Shaping a nanobody against a bacterial EndoU nuclease

A lysine on a surface loop marks this site, with an aspartate beside it and a partly hydrophobic helix nearby. It belongs to our target, an EndoU nuclease family protein from Anoxybacillus amylolyticus.

The target sequence: MFPKHMGEGEIKNLIMESVEKGKIRTKHPDGTMEYVYNPNKYGISEMITVVSKDGIIRTSYPIKGSSAVTKK

The starting nanobody: EVQLVESGGGVVQPGGSLRLSCVASRISVSKQIMAWYRQTPGNQRDWLATILIGGITNYADSVKGRFTVSRDNAKNTVYLQMNSLRPEDTALYYCRDNLDDYWGQGTLVTVSS

Modelled complex:
């Protein structure tokens, strides 16, 4: 679930950014693609966006797991 | 409002080629996930090809190797190059913005011997 302080437009833009700048980590046999993106903003260090073969975004969610934001 | 206007349909013999165009307004095709679909009477629209924001393309198995999706950002236009056309490719062809769910009105392609 995205942070509550994000507006609907910010969430949409971040999801679009994730498929533009993210990397496909997994490509499933049915053509479904899982993008991994590290936006390092909005309190999100890593997120997943799932896109079907035809280019429909099925789901997107932040991950707070093993990936950490690099200290600056 | 967003408008997608397809053109380039027509009548062609089997084995022939056509290039369809989809001119977009009020969106930038470079910032959208753009796709082509087709529909025959009595059937739902079938997905054919998609060009993602970063330029990656995907194709349905039925058209892979024969159809190519591309775009020209300066003209805000998406293309579908159709080669080695077959009678079963006869359909109404639609352009779609898959992110915001906008459809064009379609352009008719007829492949007849």
């Amino acid at each position: 679930m995205f942070p509550k302080h994000m507006g609907e437009g910010e969430i949409k833009n971040l999801i679009m950014e994730s498929v533009e700048k993210g990397k496909i980590r997994t490509k499933h046999p049915d053509g479904t693609m899982e993008y991994v993106y590290n936006p390092n903003k909005y309190g999100i260090s890593e997120m997943i966006t799932v896109v079907s073969k035809d280019g429909i975004i099925r789901t997107s969610y932040p991950i707070k797991g093993s990936s950490a934001v690099t200290k600056k | 409002e967003v408008q997608l206007v397809e053109s380039g349909g027509g009548v062609v013999q089997p084995g022939g080629s056509l290039r369809l165009s989809c001119v977009a307004s009020r969106i930038s095709v470079s910032k959208q996930i753009m796709a082509w679909y087709r529909q025959t009477p009595g059937n739902q629209r079938d997905w054919l090809a998609t060009i993602l924001i970063g330029g990656i393309t995907n194709y349905a198995d039925s058209v892979k190797g024969r159809f190519t999706v591309s775009r020209d950002n300066a003209k805000n236009t998406v293309y579908l190059q159709m080669n080695s056309l077959r009678p079963e490719d006869t359909a109404l062809y639609y352009c779609r913005d898959n992110l915001d769910d906008y459809w064009g009105q379609g352009t008719l392609v007829t492949v007849s011997s």

Every structure and outcome here is a model's prediction, with no experiment behind it. Residues are numbered sequentially along each chain, not by an antibody scheme.

That lysine, target Lys53, meets binder Trp47, Asn58, Tyr59 and Asp61. Binder Thr50 and Asn98 hydrogen-bond to the backbone of target Asp54, while binder Ile53, Leu99 and Asp100 reach the helix. Each variant is built on and compared with the best design so far, called the reference.

Problem. What happens with leucine in place of binder Ile33 in CDR1, plus aspartate in place of Asn98 and glutamine in place of Asp100 in CDR3?

Solution. The modelled interface deteriorates sharply, and the binder cannot be placed reliably. In the reference, Ile33 rests on target Gly55, Asn98 bonds to the target loop, and Asp100 pairs with target Lys12. With all three altered, we cannot assign blame.

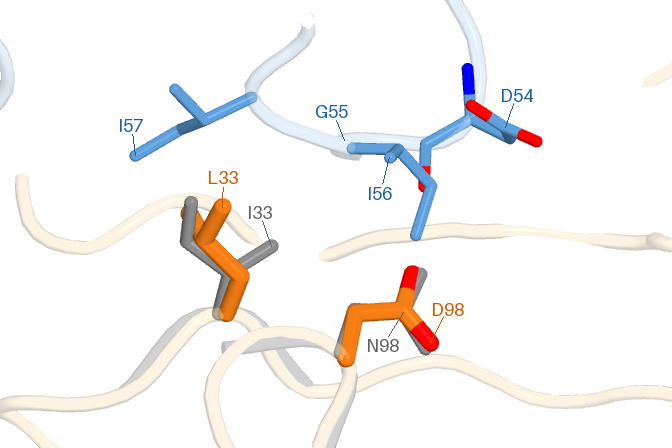
Aspartate in place of Asn98 and leucine in place of Ile33, laid onto the earlier pose, with old side chains gray, new ones orange and target Asp54 through Ile57 blue. Throughout, dashed lines are the polar contacts of just the one model drawn; a bond that most other predictions lack is treated as absent in the text.

Problem. How does phenylalanine in place of binder Asn58, in CDR2, fare alone?

Solution. It underperforms badly in silico, leaving no trustworthy pose. Asn58 lies against target Lys53 and hydrogen-bonds to its backbone. A phenyl ring cannot make that bond and may be too bulky here.

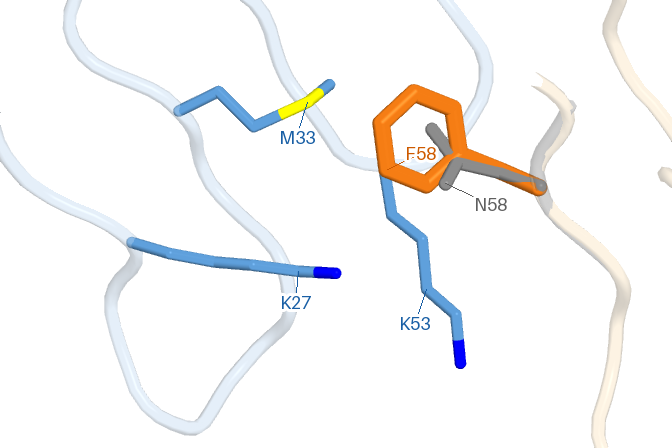
Phenylalanine in place of Asn58, laid onto the earlier pose near target Met33 and Lys53.

Problem. What about lysine in place of binder Asn58, histidine in place of Asn98 and phenylalanine in place of Leu99?

Solution. The set is predicted to diminish binding greatly, and the docking becomes uncertain. Both asparagines bond to the target loop in the reference, and Leu99 touches target Met16 and Ile57. A lysine beside target Lys53 could be repelled, though its effect is not isolated.

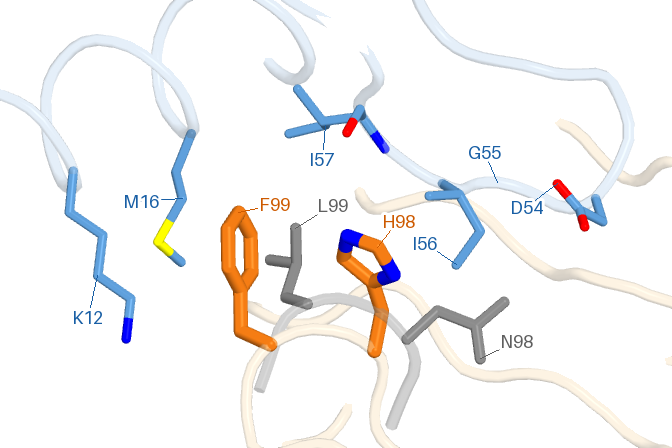
Phenylalanine in place of Leu99 and histidine in place of Asn98, overlaid on the earlier pose near target Met16, Asp54 and Ile57.

Problem. What does tyrosine in place of binder Asn58 do?

Solution. It is far inferior by the score, with no dependable placement. Tyrosine can hydrogen-bond, but its hydroxyl probably sits too far out to reproduce asparagine's bond to the backbone of target Lys53. The starting design remains the reference.

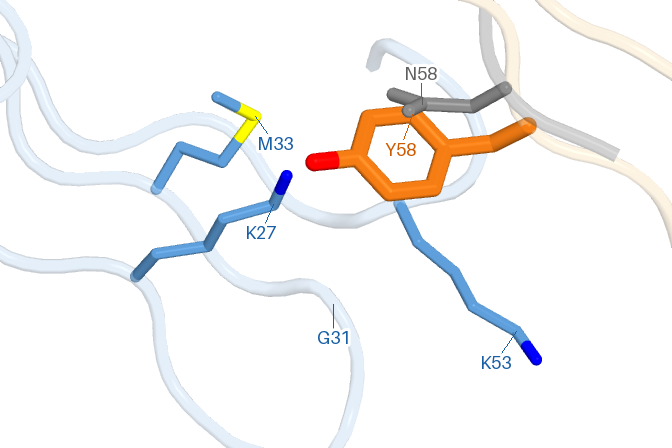
Tyrosine in place of Asn58, with target Lys27, Met33 and Lys53.

Problem. Suppose CDR2 carries leucine in place of Ile53 and arginine in place of Gly54. What follows?

Solution. The modelled interface improves, and this becomes the reference. Leucine keeps the contacts with target Val19 and Glu20 and adds Met16. Where glycine has no steady partner, arginine lies along target Glu20 and hydrogen-bonds to the backbones of Val19, Glu20 and Gly22. Its guanidinium plausibly suits the carbonyls exposed where a helix ends, although the two replacements share the result. Binder Ile33 also gains target Met16, while binder Leu99 trades target Ile57 for Lys12.

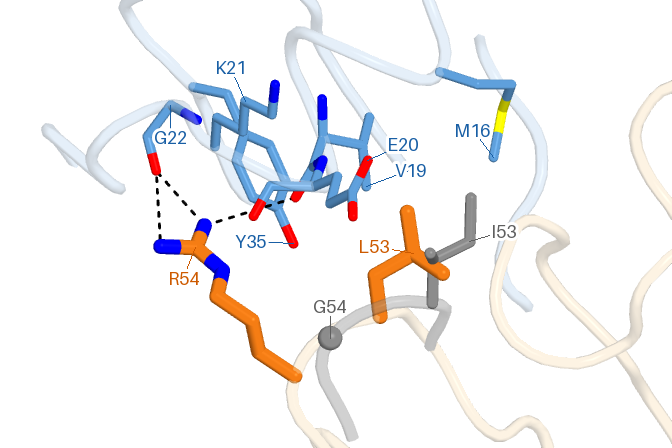
Leucine in place of Ile53 and arginine in place of Gly54, with target Met16, Val19, Glu20 and Gly22.

Problem. What comes of valine in place of binder Ile33, phenylalanine in place of Asn58 and glutamate in place of Tyr59?

Solution. They are expected to reduce affinity steeply, and no convincing complex emerges. In the reference, Ile33 touches target Met16 and Gly55, and the other two bond to target Lys53. The phenylalanine, already damaging alone, may be explanation enough.

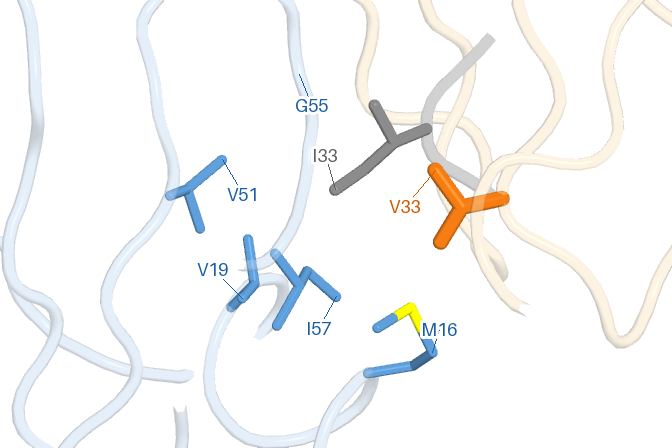
Valine in place of Ile33, with target Met16, Val19 and Gly55.

Problem. How does the binder respond to phenylalanine in place of Lys31, leucine in place of Thr50 and aspartate in place of Asn58?

Solution. It underperforms heavily in silico, its position unresolved. The replacements remove a CDR1 salt bridge from Lys31 to target Glu20, along with two CDR2 side chains that bond to the backbone of target Asp54 and Lys53. Any of these losses could matter.

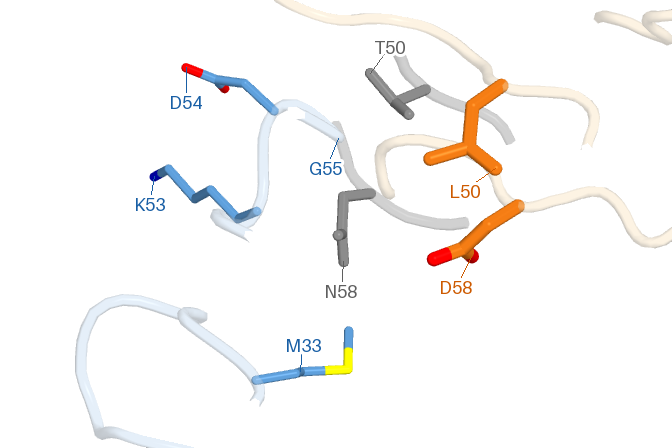
Leucine in place of Thr50 and aspartate in place of Asn58, with target Lys53 and Asp54.

Problem. And alanine in place of binder Thr50, by itself?

Solution. This is superior by the score and is carried forward. Alanine still sits against target Asp54 but gives up the hydrogen bond. Binder Asn98 gains packing with target Gly55, and binder Leu52 loses it with target Met33. Perhaps a smaller side chain lets the loop settle, but the contacts do not clearly explain the gain.

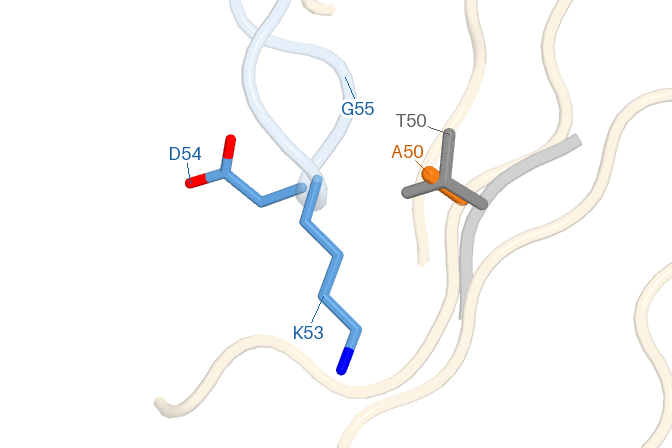
Alanine in place of Thr50, with target Lys53, Asp54 and Gly55.

Problem. What should we expect from glutamate in place of binder Leu53, tyrosine in place of Arg54 and leucine in place of Arg96?

Solution. The modelled interface deteriorates severely, with no credible pose. Glutamate brings an acid toward target Met16, Val19 and Glu20, probably a poor match, and tyrosine cannot copy arginine's backbone bonds. Arg96, in CDR3, only grazes target Ile56 in the reference, and its role is unclear.

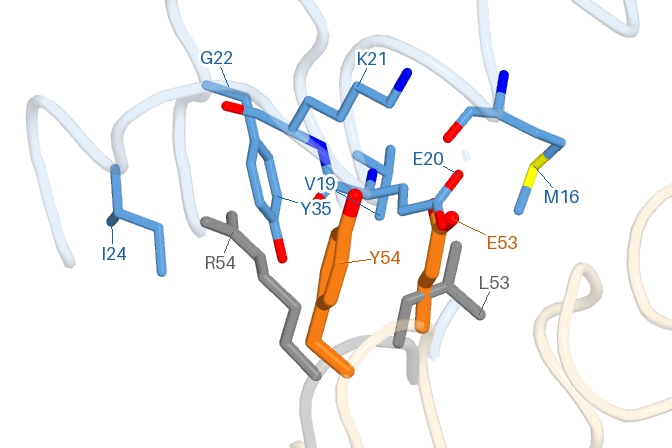
Tyrosine in place of Arg54 and glutamate in place of Leu53, laid onto the earlier pose near target Met16, Val19 and Glu20.

Problem. Take phenylalanine in place of binder Lys31, tryptophan in place of Arg54 and glutamine in place of Asn98. How does this compare?

Solution. By the score it is far inferior, and its docking is unreliable. Removing Lys31 and Arg54 takes away both the salt bridge to target Glu20 and the backbone bonds around it, a likely cause.

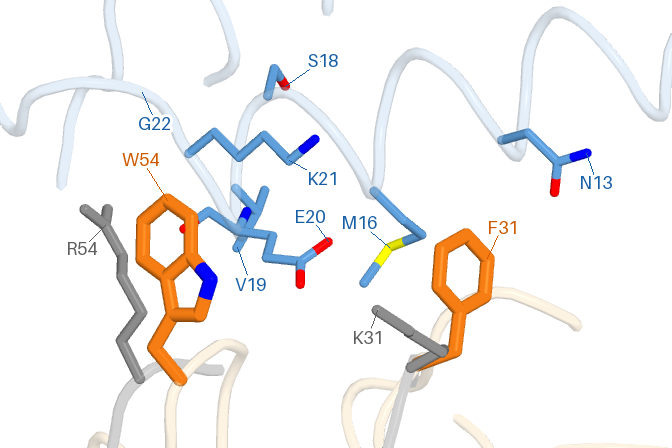
Tryptophan in place of Arg54 and phenylalanine in place of Lys31, overlaid on the earlier pose near target Met16, Val19 and Glu20.

Problem. What does glutamine in place of binder Asn98 do alone?

Solution. Predicted binding is about unchanged, and the reference stands. The longer amide keeps the bond to target Asp54 and the packing against Gly55, while losing the bond to Gly55 and the contact with target Ile56. This tolerance points to the aromatic replacements as the previous variant's trouble.

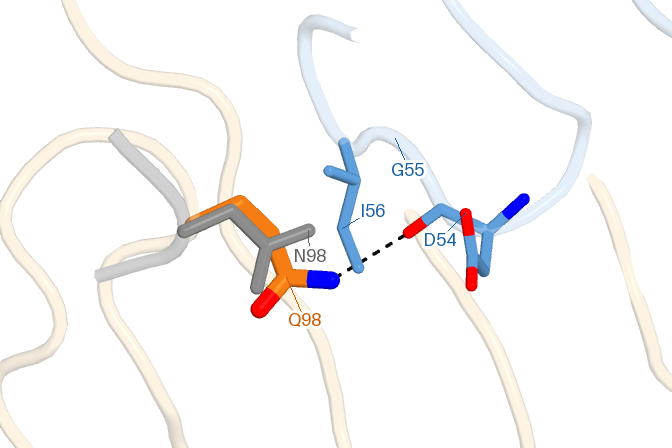
Glutamine in place of Asn98, with target Asp54, Gly55 and Ile56.

Problem. With the current reference, how does tyrosine in place of binder Asn58 fare?

Solution. Again it is predicted to diminish binding greatly, and the model finds no firm placement. The gains elsewhere in CDR2 apparently cannot offset a ring where asparagine meets target Lys53.

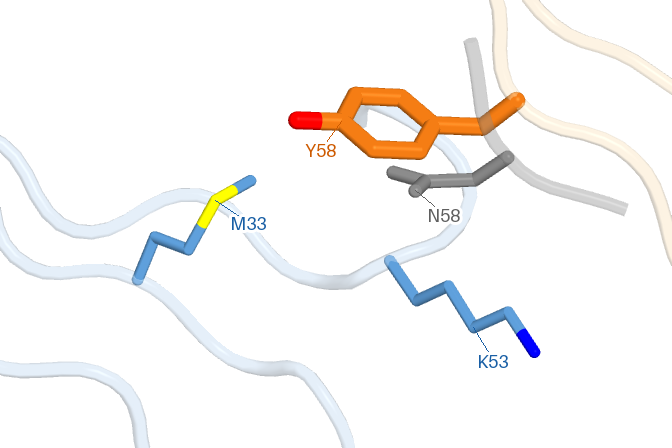
Tyrosine in place of Asn58, with target Met33 and Lys53.

Problem. What results from proline in place of binder Leu53, isoleucine in place of Asn98 and glycine in place of Asp100?

Solution. Together they are expected to enhance affinity, and all enter the reference. Proline keeps the contacts with target Met16, Val19 and Glu20. Isoleucine rests on target Ile56 without asparagine's backbone bonds, and glycine surrenders the salt bridge to target Lys12.

Elsewhere, binder Leu99 gains target Ile15, binder Lys31 exchanges its salt bridge to target Glu20 for packing, binder Ala50 leaves target Asp54, and binder Lys64 comes near the like-charged target Lys53. Hydrophobic contact or a stiffer CDR2 may outweigh the polar losses, but no single replacement can take the credit.

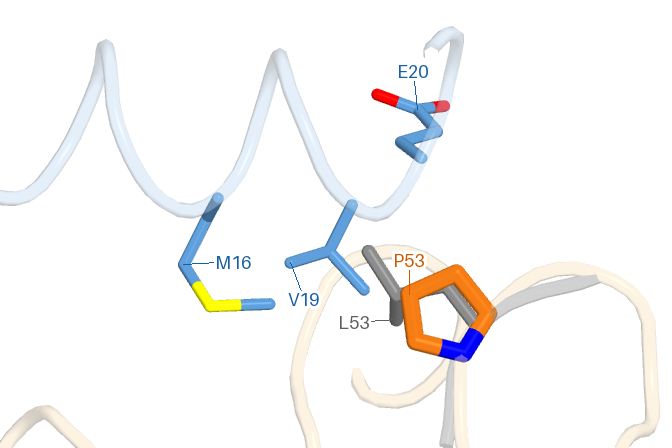
Proline in place of Leu53, with target Met16, Val19 and Glu20.

Problem. What about proline in place of binder Ile56, in CDR2, with phenylalanine in place of Leu99?

Solution. The variant performs about equally in silico and is not kept. Proline only brushes target Met33, which isoleucine packs against, while phenylalanine adds target Ile57 to Lys12, Ile15 and Met16. Binder Leu52 picks up target Met33 and Tyr35, and binder Pro53 loses Met16. Gains and losses may cancel.

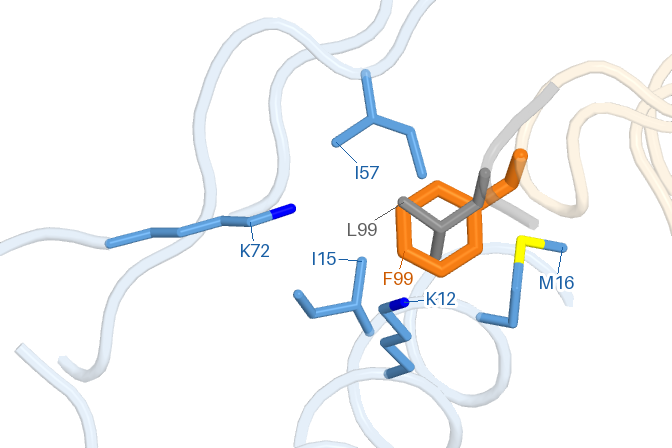
Phenylalanine in place of Leu99, with target Lys12, Ile15, Met16 and Ile57.

Problem. How do histidine in place of binder Ile33 and glutamate in place of Asn58 perform?

Solution. They underperform by a wide margin in silico, leaving the pose in doubt. Histidine puts a polar ring where isoleucine meets target Met16 and Gly55. Glutamate might attract target Lys53, but cannot donate a hydrogen bond as asparagine can. Either could be responsible.

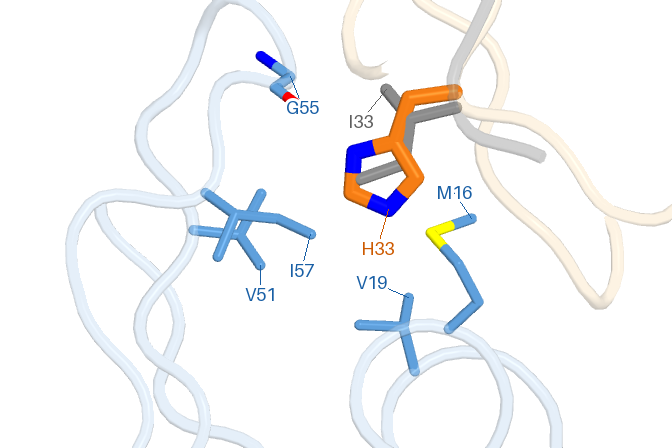
Histidine in place of Ile33, with target Met16, Gly55 and Ile57.

Problem. Within CDR2, what follows from isoleucine in place of Leu52, leucine in place of Arg54 and proline in place of Tyr59?

Solution. The modelled interface deteriorates drastically, with no reliable arrangement. Leu52 only skims target Met33, Tyr35 and Val51 in the reference. Likelier causes are the loss of arginine's bonds at the helix end and proline's lack of an amide hydrogen, where the Tyr59 backbone bonds to target Lys53.

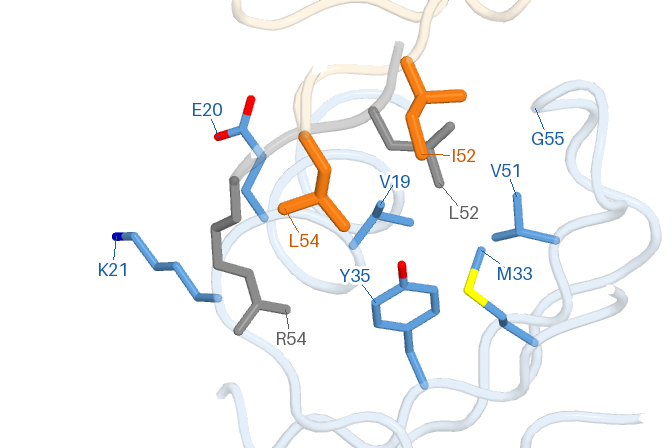
Leucine in place of Arg54 and isoleucine in place of Leu52, with target Val19, Glu20, Met33 and Tyr35.

Problem. What happens with glycine in place of binder Arg54, lysine in place of Arg96 and leucine in place of Ile98?

Solution. The result is far inferior by the score. Glycine makes only faint contact with target Glu20, and the backbone bonds vanish. Lysine has no steady partner, while leucine keeps target Ile56 and adds Gly55. Binder Pro53 and Leu99 lose target Met16 and Ile15, respectively. Removing Arg54, the least conservative change, is the leading suspect.

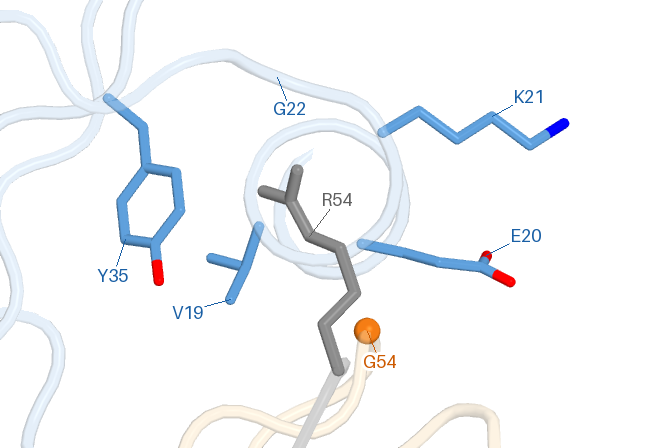
Glycine in place of Arg54, with target Val19, Glu20 and Gly22.

Problem. And threonine in place of binder Ala35, aspartate in place of Arg54 and threonine in place of Ile56?

Solution. This is expected to reduce affinity, so the reference stays. Aspartate bonds to and rests on target Tyr35 instead of the helix end, whose carbonyls probably disfavor an acid. Binder Thr56 still meets target Met33, and Thr35, in CDR1, just grazes target Asp54, where alanine has no steady contact.

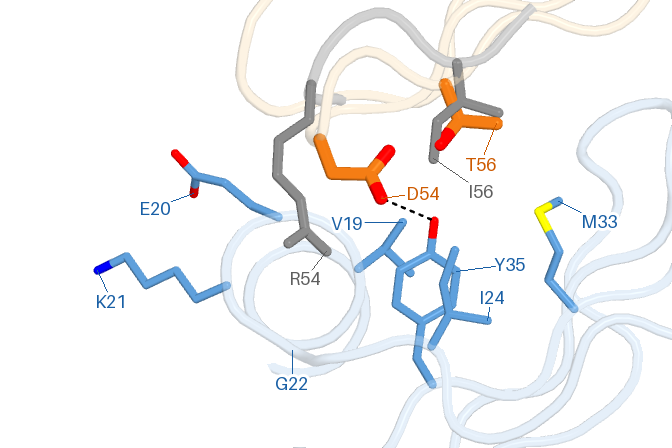
Aspartate in place of Arg54 and threonine in place of binder Ile56, with target Glu20, Met33 and Tyr35.

The best design overall, far superior to the start by the score, carries Ala50, Pro53, Arg54, Ile98 and Gly100, and its interface is predicted with confidence.

Its sequence: EVQLVESGGGVVQPGGSLRLSCVASRISVSKQIMAWYRQTPGNQRDWLAAILPRGITNYADSVKGRFTVSRDNAKNTVYLQMNSLRPEDTALYYCRDILGDYWGQGTLVTVSS

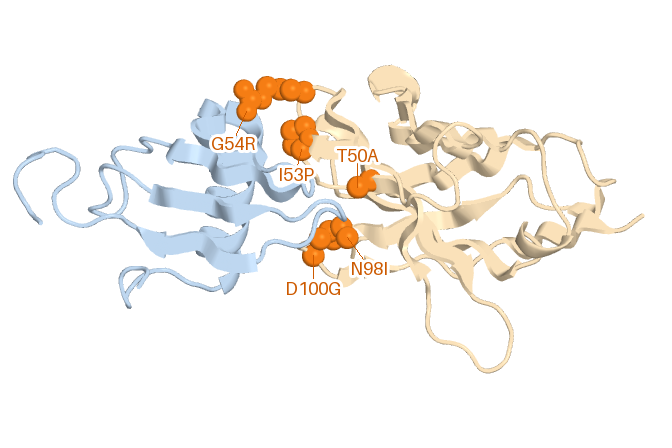
The final complex, with the target pale blue, the binder pale orange and side chains that differ from the start as orange spheres.

What, then, does this target want? The predictions favor hydrogen bonds to its backbone in two places: from binder Arg54 to target Val19, Glu20 and Gly22, and from binder Asn58 to target Lys53, which binder Trp47, Tyr59 and Asp61 also engage. They favor nonpolar side chains at binder positions 33, 53 and 99 against the helix around target Met16, and a small residue at position 50. Position 98 accepts an amide or isoleucine, and the salt bridge to target Lys12 appears dispensable.

The clearest thing to avoid is an aromatic ring at binder position 58. Charges there, and any replacement of Arg54, are also disfavored in the predictions, although that evidence comes only from combined replacements.